The target is a bacterial polyhydroxyalkanoic acid system protein.

Target sequence: MSHSFKIAIEEELSSVLEEVESAIVKNGGEFKGDTNKGKFAGKTIMGKIKGEYTCLSDDEVEITITKKPLVAAKSKIESAIREYFS

Starting binder sequence: SPSPAERASAFRQRSLAKALVRSAREYVRRNGIDDPEIARILDEMFETLRLLRKVILFEDDAREFARRVASYMAQLHALGPRLMALVREYQ

Computed backbone of the complex, before any changes:
Amino acid sequence: MSHSFKIAIEEELSSVLEEVESAIVKNGGEFKGDTNKGKFAGKTIMGKIKGEYTCLSDDEVEITITKKPLVAAKSKIESAIREYFS
Amino acid sequence: SPSPAERASAFRQRSLAKALVRSAREYVRRNGIDDPEIARILDEMFETLRLLRKVILFEDDAREFARRVASYMAQLHALGPRLMALVREYQ
């Protein structure tokens, strides 16, 4: 069951995506994409998170969570992801 | 001292971990799971998160910062799968 939400991007989109990619990969995850769309995956202390993003414009990205740990509330995952884009 | 990037990375790791532990506690409560071992693991995870927060805020030695962050995160990565294995028995 998927969960989608949008994030407003207040800095240059490519720079934000590079920082997010670096953070995910540095922590053992995977990130593949560009300034149009992409996919990401990471291992957490409770299991895997997988998601996709689509850049709706230069200043808005839609995130879709395609896999999350059983105990993880969708809203908590959304909040954590928003922090990565801050 | 640790760089701003190193502190930010540790903060994000802790923030996600904390969100997941809080979500697990709510899942356990909402589903009426009354298991002392699950409760003990959750308490240990919250204590680990508390100690990690102090490192992120107050540790000024870059090598010790990296070591302590890695150590607390490794502890959480050990506890999480144990918690999930127990929780899955209630499905």

All structures and binding outcomes here were predicted by computation, and none was measured experimentally.

## Round 1: S23I and L83M

Binder S23, in helix 1, touched target A72 and hydrogen-bonded to the backbone of target V71 and A73, while L83, in helix 3, lay against target M46. Together, S23I and L83M were predicted to destabilize the complex greatly, so the starting design remained the running best. M83 still met M46, and I23 touched A72 and K76. Isoleucine has no hydroxyl, however, and losing the backbone bonds may have been costly. Binder S15 also lost its hydrogen bond to target E83.

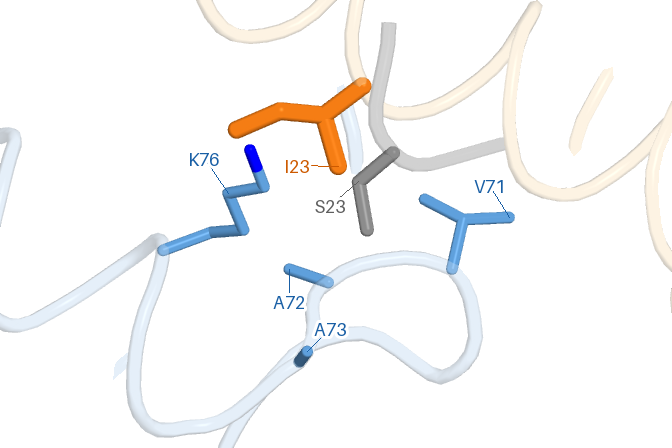
S23I beside target V71, A72, A73 and K76, with the old side chain gray, the new one orange and target residues blue. In every panel, a dashed line is a polar contact in that particular model; some don't hold up in repeat predictions, and the text doesn't count them.

## Round 2: S9A and G80A

Binder S9, in helix 1, had no steady target contact, and G80, in helix 3, grazed target I45 and M46. The pair of changes was expected to hurt and was dropped. Binder A80 rested against I45, but M45, in helix 2, lost target M46, so the added methyl group may have disturbed nearby packing.

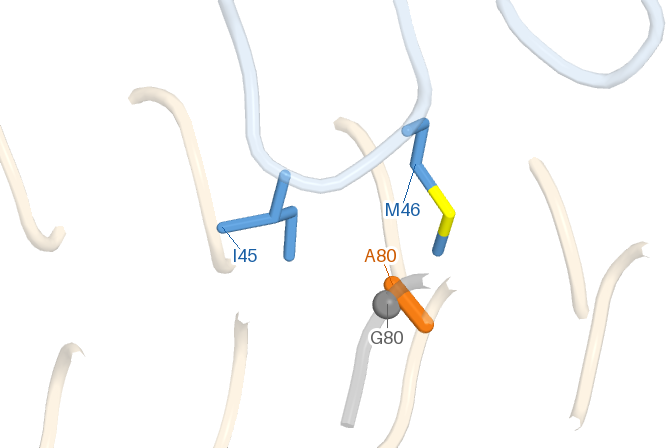
G80A near target I45 and M46.

## Round 3: R12H and L76Y

Binder R12, in helix 1, lay against target Y84, and L76, in helix 3, against target I45. Introducing both rings was predicted to destabilize the complex severely, and neither was kept. The variant could not be placed reliably on the target, leaving the cause open.

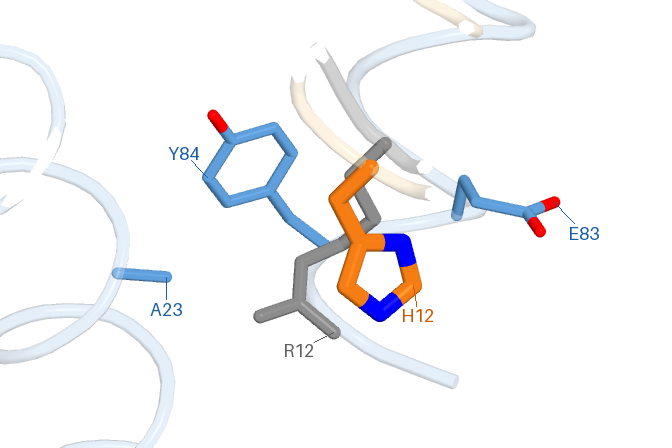
R12H with target A23, E83 and Y84.

## Round 4: Q13I

Binder Q13, in helix 1, only brushed target N27. Isoleucine was predicted to make little difference and was not adopted. It made fuller contact with N27, but a hydrocarbon probably gains little against a polar amide.

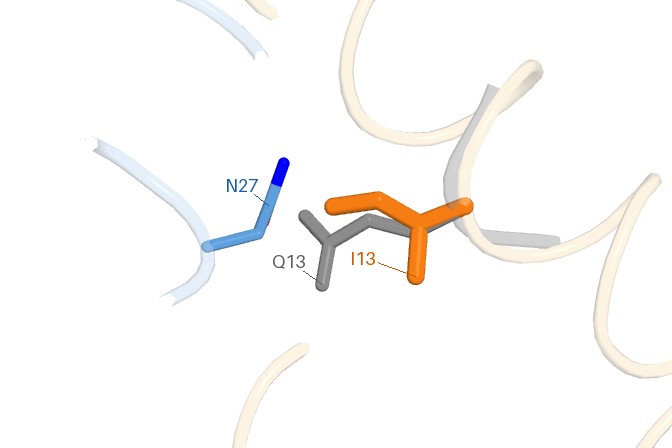
Q13I beside target N27.

## Round 5: L16E and S23L

In helix 1, binder L16 covered target A80, while S23 bonded to the target backbone. These changes were expected to hurt badly and were discarded. No dependable binding arrangement emerged. Putting a charge against alanine and removing the serine hydroxyl were both plausible causes.

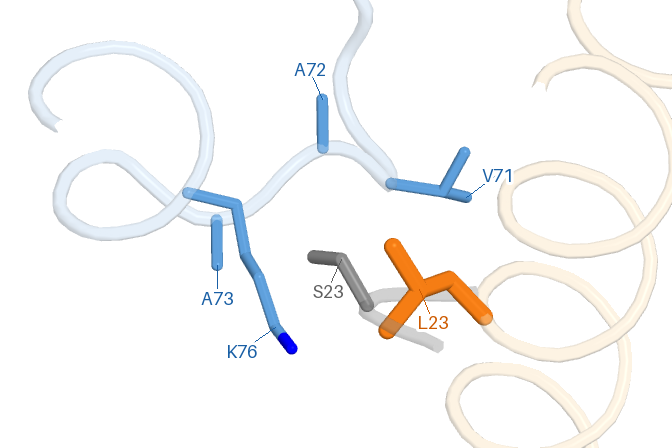
S23L near target V71, A72, A73 and K76.

## Round 6: P81L and Q91L

Binder P81, in helix 3, skimmed target I45, and the terminal Q91 touched target L70. The two leucines were predicted to destabilize the complex, and the running best stood. Each kept its predecessor's partner, while binder A17 gained target I45 and S23 lost target A72. These small shifts did not clearly explain the result.

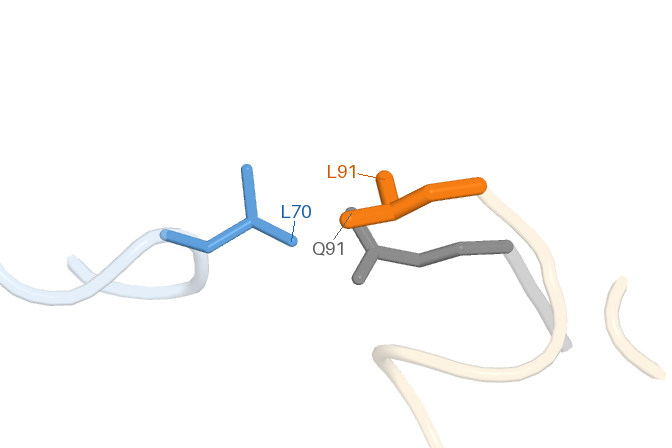
Q91L beside target L70.

## Round 7: R12V and A24L

Binder R12 met target Y84, and A24, further along helix 1, sat against target V71. A large destabilization was predicted, so both changes were dropped. The variant's position on the target was uncertain. Leucine may have been too bulky for the alanine's space, or valine too short to reach Y84.

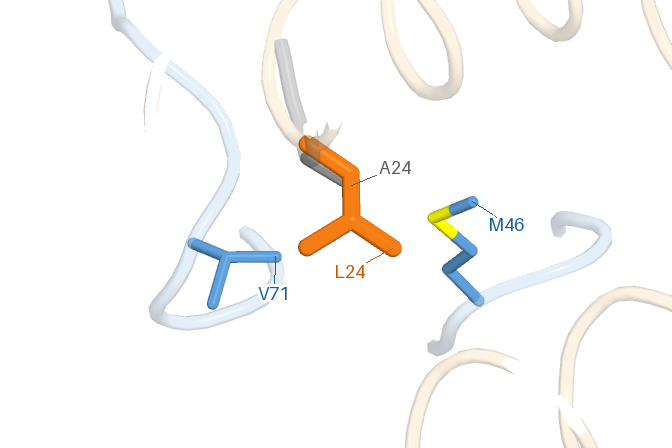
A24L with target M46 and V71.

## Round 8: R22W and Y27W

In helix 1, binder R22 held its positive charge near that of target K76, and Y27 lay over target L70 and V71. The tryptophans were predicted to stabilize the complex, and this variant became the running best. W22 leaned against K76, and W27 kept both nonpolar partners. Binder R12 gained contact with target E83, although S23 lost its bond to V71. Relief of charge repulsion, a broader ring over the target loop, or both could account for the gain.

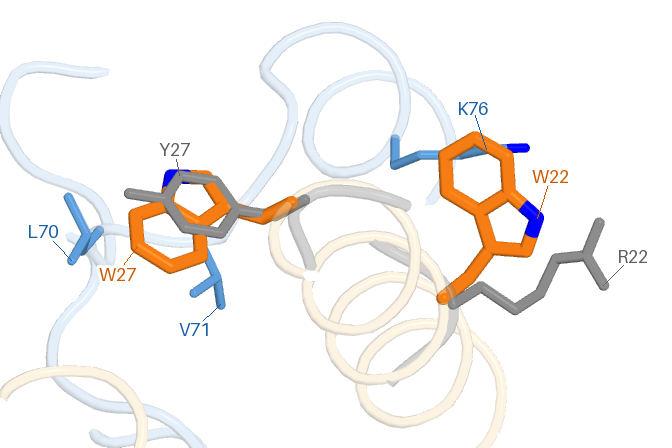
Y27W and R22W with target L70, V71 and K76.

## Round 9: L76Y

Binder L76 still touched target I45, and this time tyrosine replaced it with no accompanying change. L76Y was expected to hurt greatly and was not kept. Again no reliable placement was found, suggesting that the larger, polar-tipped ring fitted poorly here. This change could have sufficed to explain round 3, so the effect of R12H remained unknown.

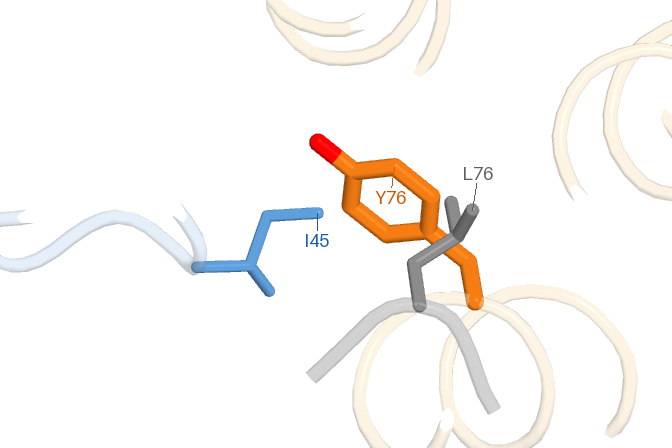
L76Y beside target I45.

## Round 10: S15F

In the running best, binder S15 of helix 1 made only glancing contact with target A80 and E83. Phenylalanine was predicted to stabilize the complex and was carried forward. Its ring spread across target S79, A80 and E83, probably burying helix surface that serine had been too small to cover.

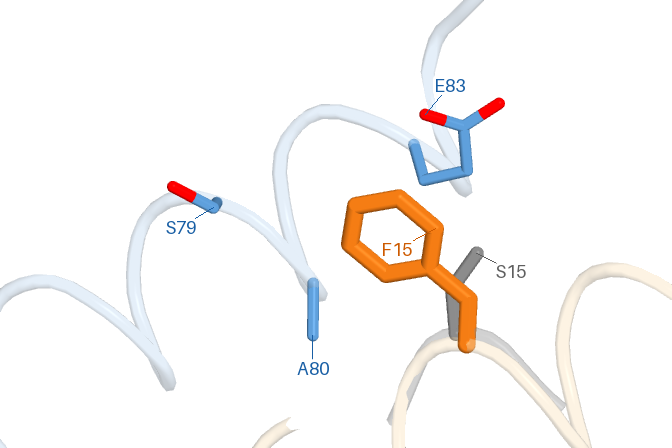
S15F with target S79, A80 and E83.

## Round 11: R67E

Binder R67, in helix 3, made no lasting contact with the target. Reversing its charge was expected neither to help nor to hurt, and arginine stayed. E67 found no partner either, which probably explained the indifference.

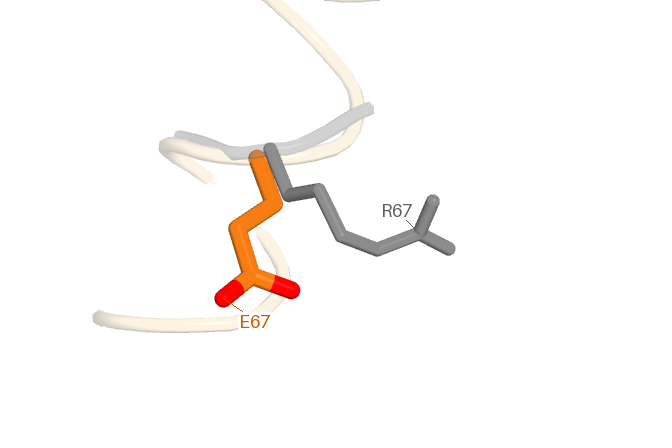
R67E, with no target residue close enough to be drawn.

## Round 12: R12A and F15K

Binder R12 now hydrogen-bonded to the backbone of target E83 as well as touching Y84, and F15 covered target S79, A80 and E83. The changes were predicted to destabilize the complex and were set aside. K15 formed a salt bridge with E83 but left S79 and A80, A12 had no steady partner, and binder L16 lost A80. The new charge pair apparently could not repay the lost packing.

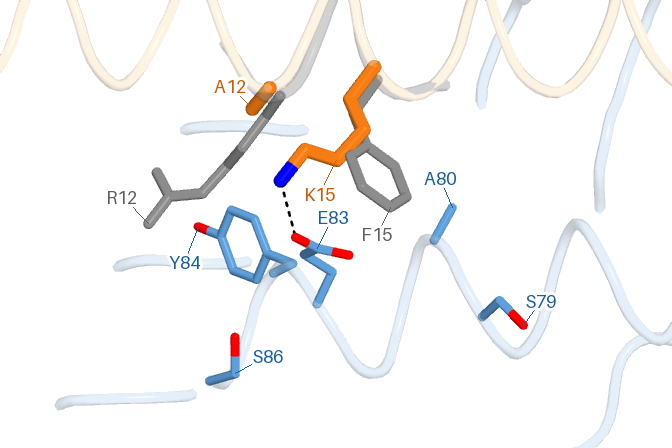
F15K and R12A with target S79, A80, E83, Y84 and S86.

## Round 13: V87I

Binder V87, in helix 3, lay just within reach of target L70 and V71. With isoleucine, predicted stability was about the same, so the running best was retained. I87 settled against V71, but one extra carbon probably buried too little surface to matter.

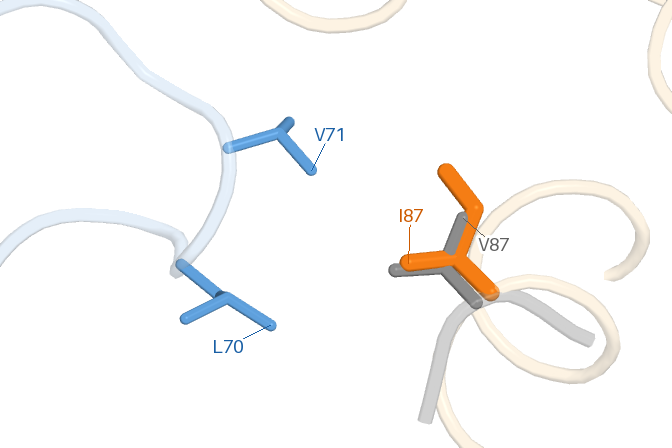
V87I near target L70 and V71.

## Round 14: L83S

Binder L83 was among the nonpolar residues surrounding target M46. Serine in its place was predicted to destabilize the complex sharply and was rejected. The variant had no trustworthy docked position. A small polar side chain probably left a gap beside M46, and may also have loosened the binder's own helix packing.

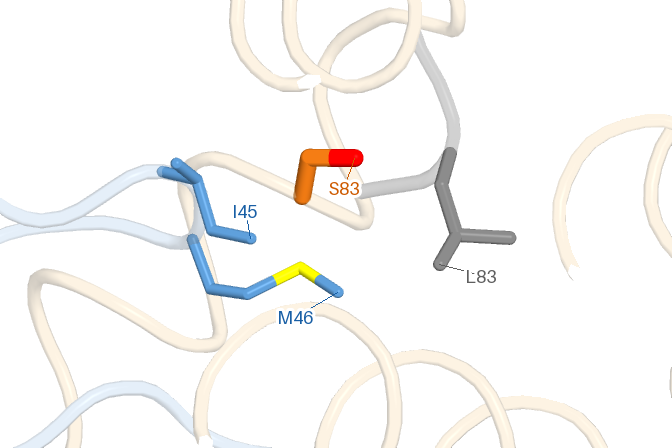
L83S near target I45 and M46, with the variant laid onto the earlier design's pose.

## Round 15: F11H and W22E

In helix 1, binder F11 rested against target E83, and W22 against target K76. This pair was expected to help, giving a new running best. H11 kept the contact with E83 and added a hydrogen bond, while E22 formed a salt bridge with K76. Binder S23 regained its bond to V71 and touched K76, though F15 lost S79. Both changes gave a charged target residue a complementary partner, a likely benefit, but their shares could not be separated.

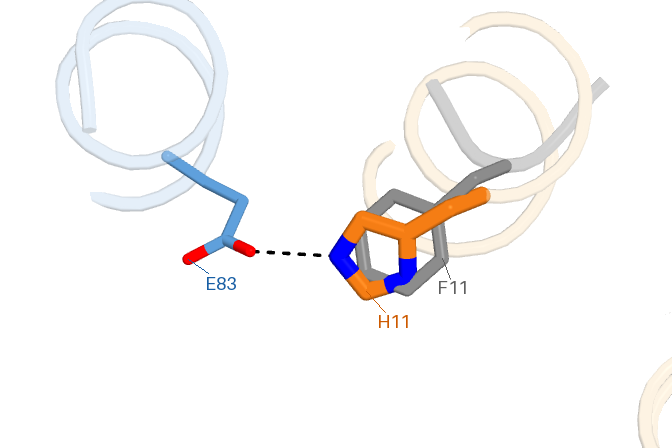
F11H beside target E83.

## Round 16: F15I and E22K

Binder F15 covered target A80 and E83, and E22 paired with target K76. Together these changes were expected to hurt, and they were not retained. K22 put like charges side by side again, and I15 reached only E83. Binder H11 also lost its hold on E83, and L16 on A80. Repulsion and poorer coverage of the target helix may both have contributed.

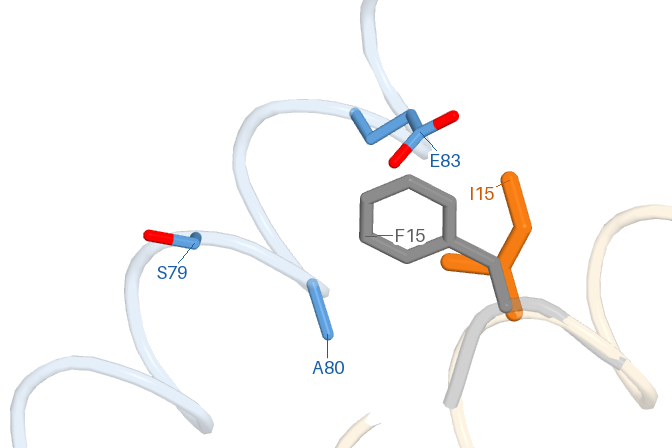
F15I with target S79, A80 and E83.

## Round 17: F15W

Binder F15, still against target A80 and E83, was enlarged to tryptophan. This was predicted to destabilize the complex, so phenylalanine stayed. W15 touched the same residues, but neighboring H11 no longer nestled against E83, although its hydrogen bond survived. The larger ring may have crowded the histidine.

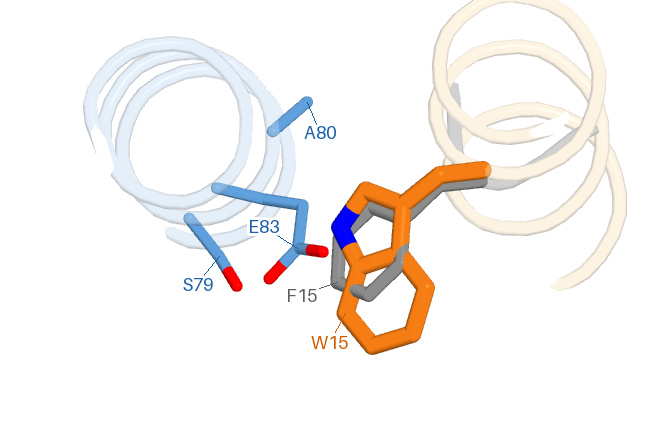
F15W with target S79, A80 and E83.

## What the predictions favor

The best design overall came from round 15. It carried F11H, S15F, R22E and Y27W, and was predicted to form a much more stable complex than the starting design, with a confidently modelled interface.

Final binder sequence: SPSPAERASAHRQRFLAKALVESAREWVRRNGIDDPEIARILDEMFETLRLLRKVILFEDDAREFARRVASYMAQLHALGPRLMALVREYQ

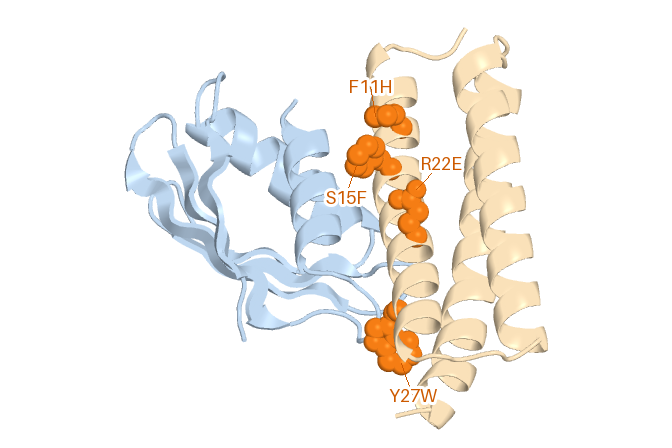
The whole final complex, with the target pale blue, the binder pale orange and side chains that differ from the start as orange spheres.

Along the target helix bearing K76, A80, E83 and Y84, the predictions favored polar partners for the charges and nonpolar cover between them. That meant a hydrogen-bonding histidine at binder position 11, an acid at 22, leucine at 16 and phenylalanine at 15, where both serine and tryptophan did less well. Binder R12 supplied the contact with Y84, although it was never changed alone.

The target loops bearing I45, M46, L70 and V71 were met mainly by nonpolar side chains, including binder L20, A24, W27, M45, L76, L83 and M84, while the hydroxyl of S23 bonded to the target backbone. The clearest things to avoid were tyrosine at binder position 76 and serine at 83. Changes tested only in pairs also cautioned against a positive charge at 22, larger nonpolar residues at 23 or 24, and a charge at 16. Extra nonpolar contact at the margins, at 13 or 87, brought no predicted gain.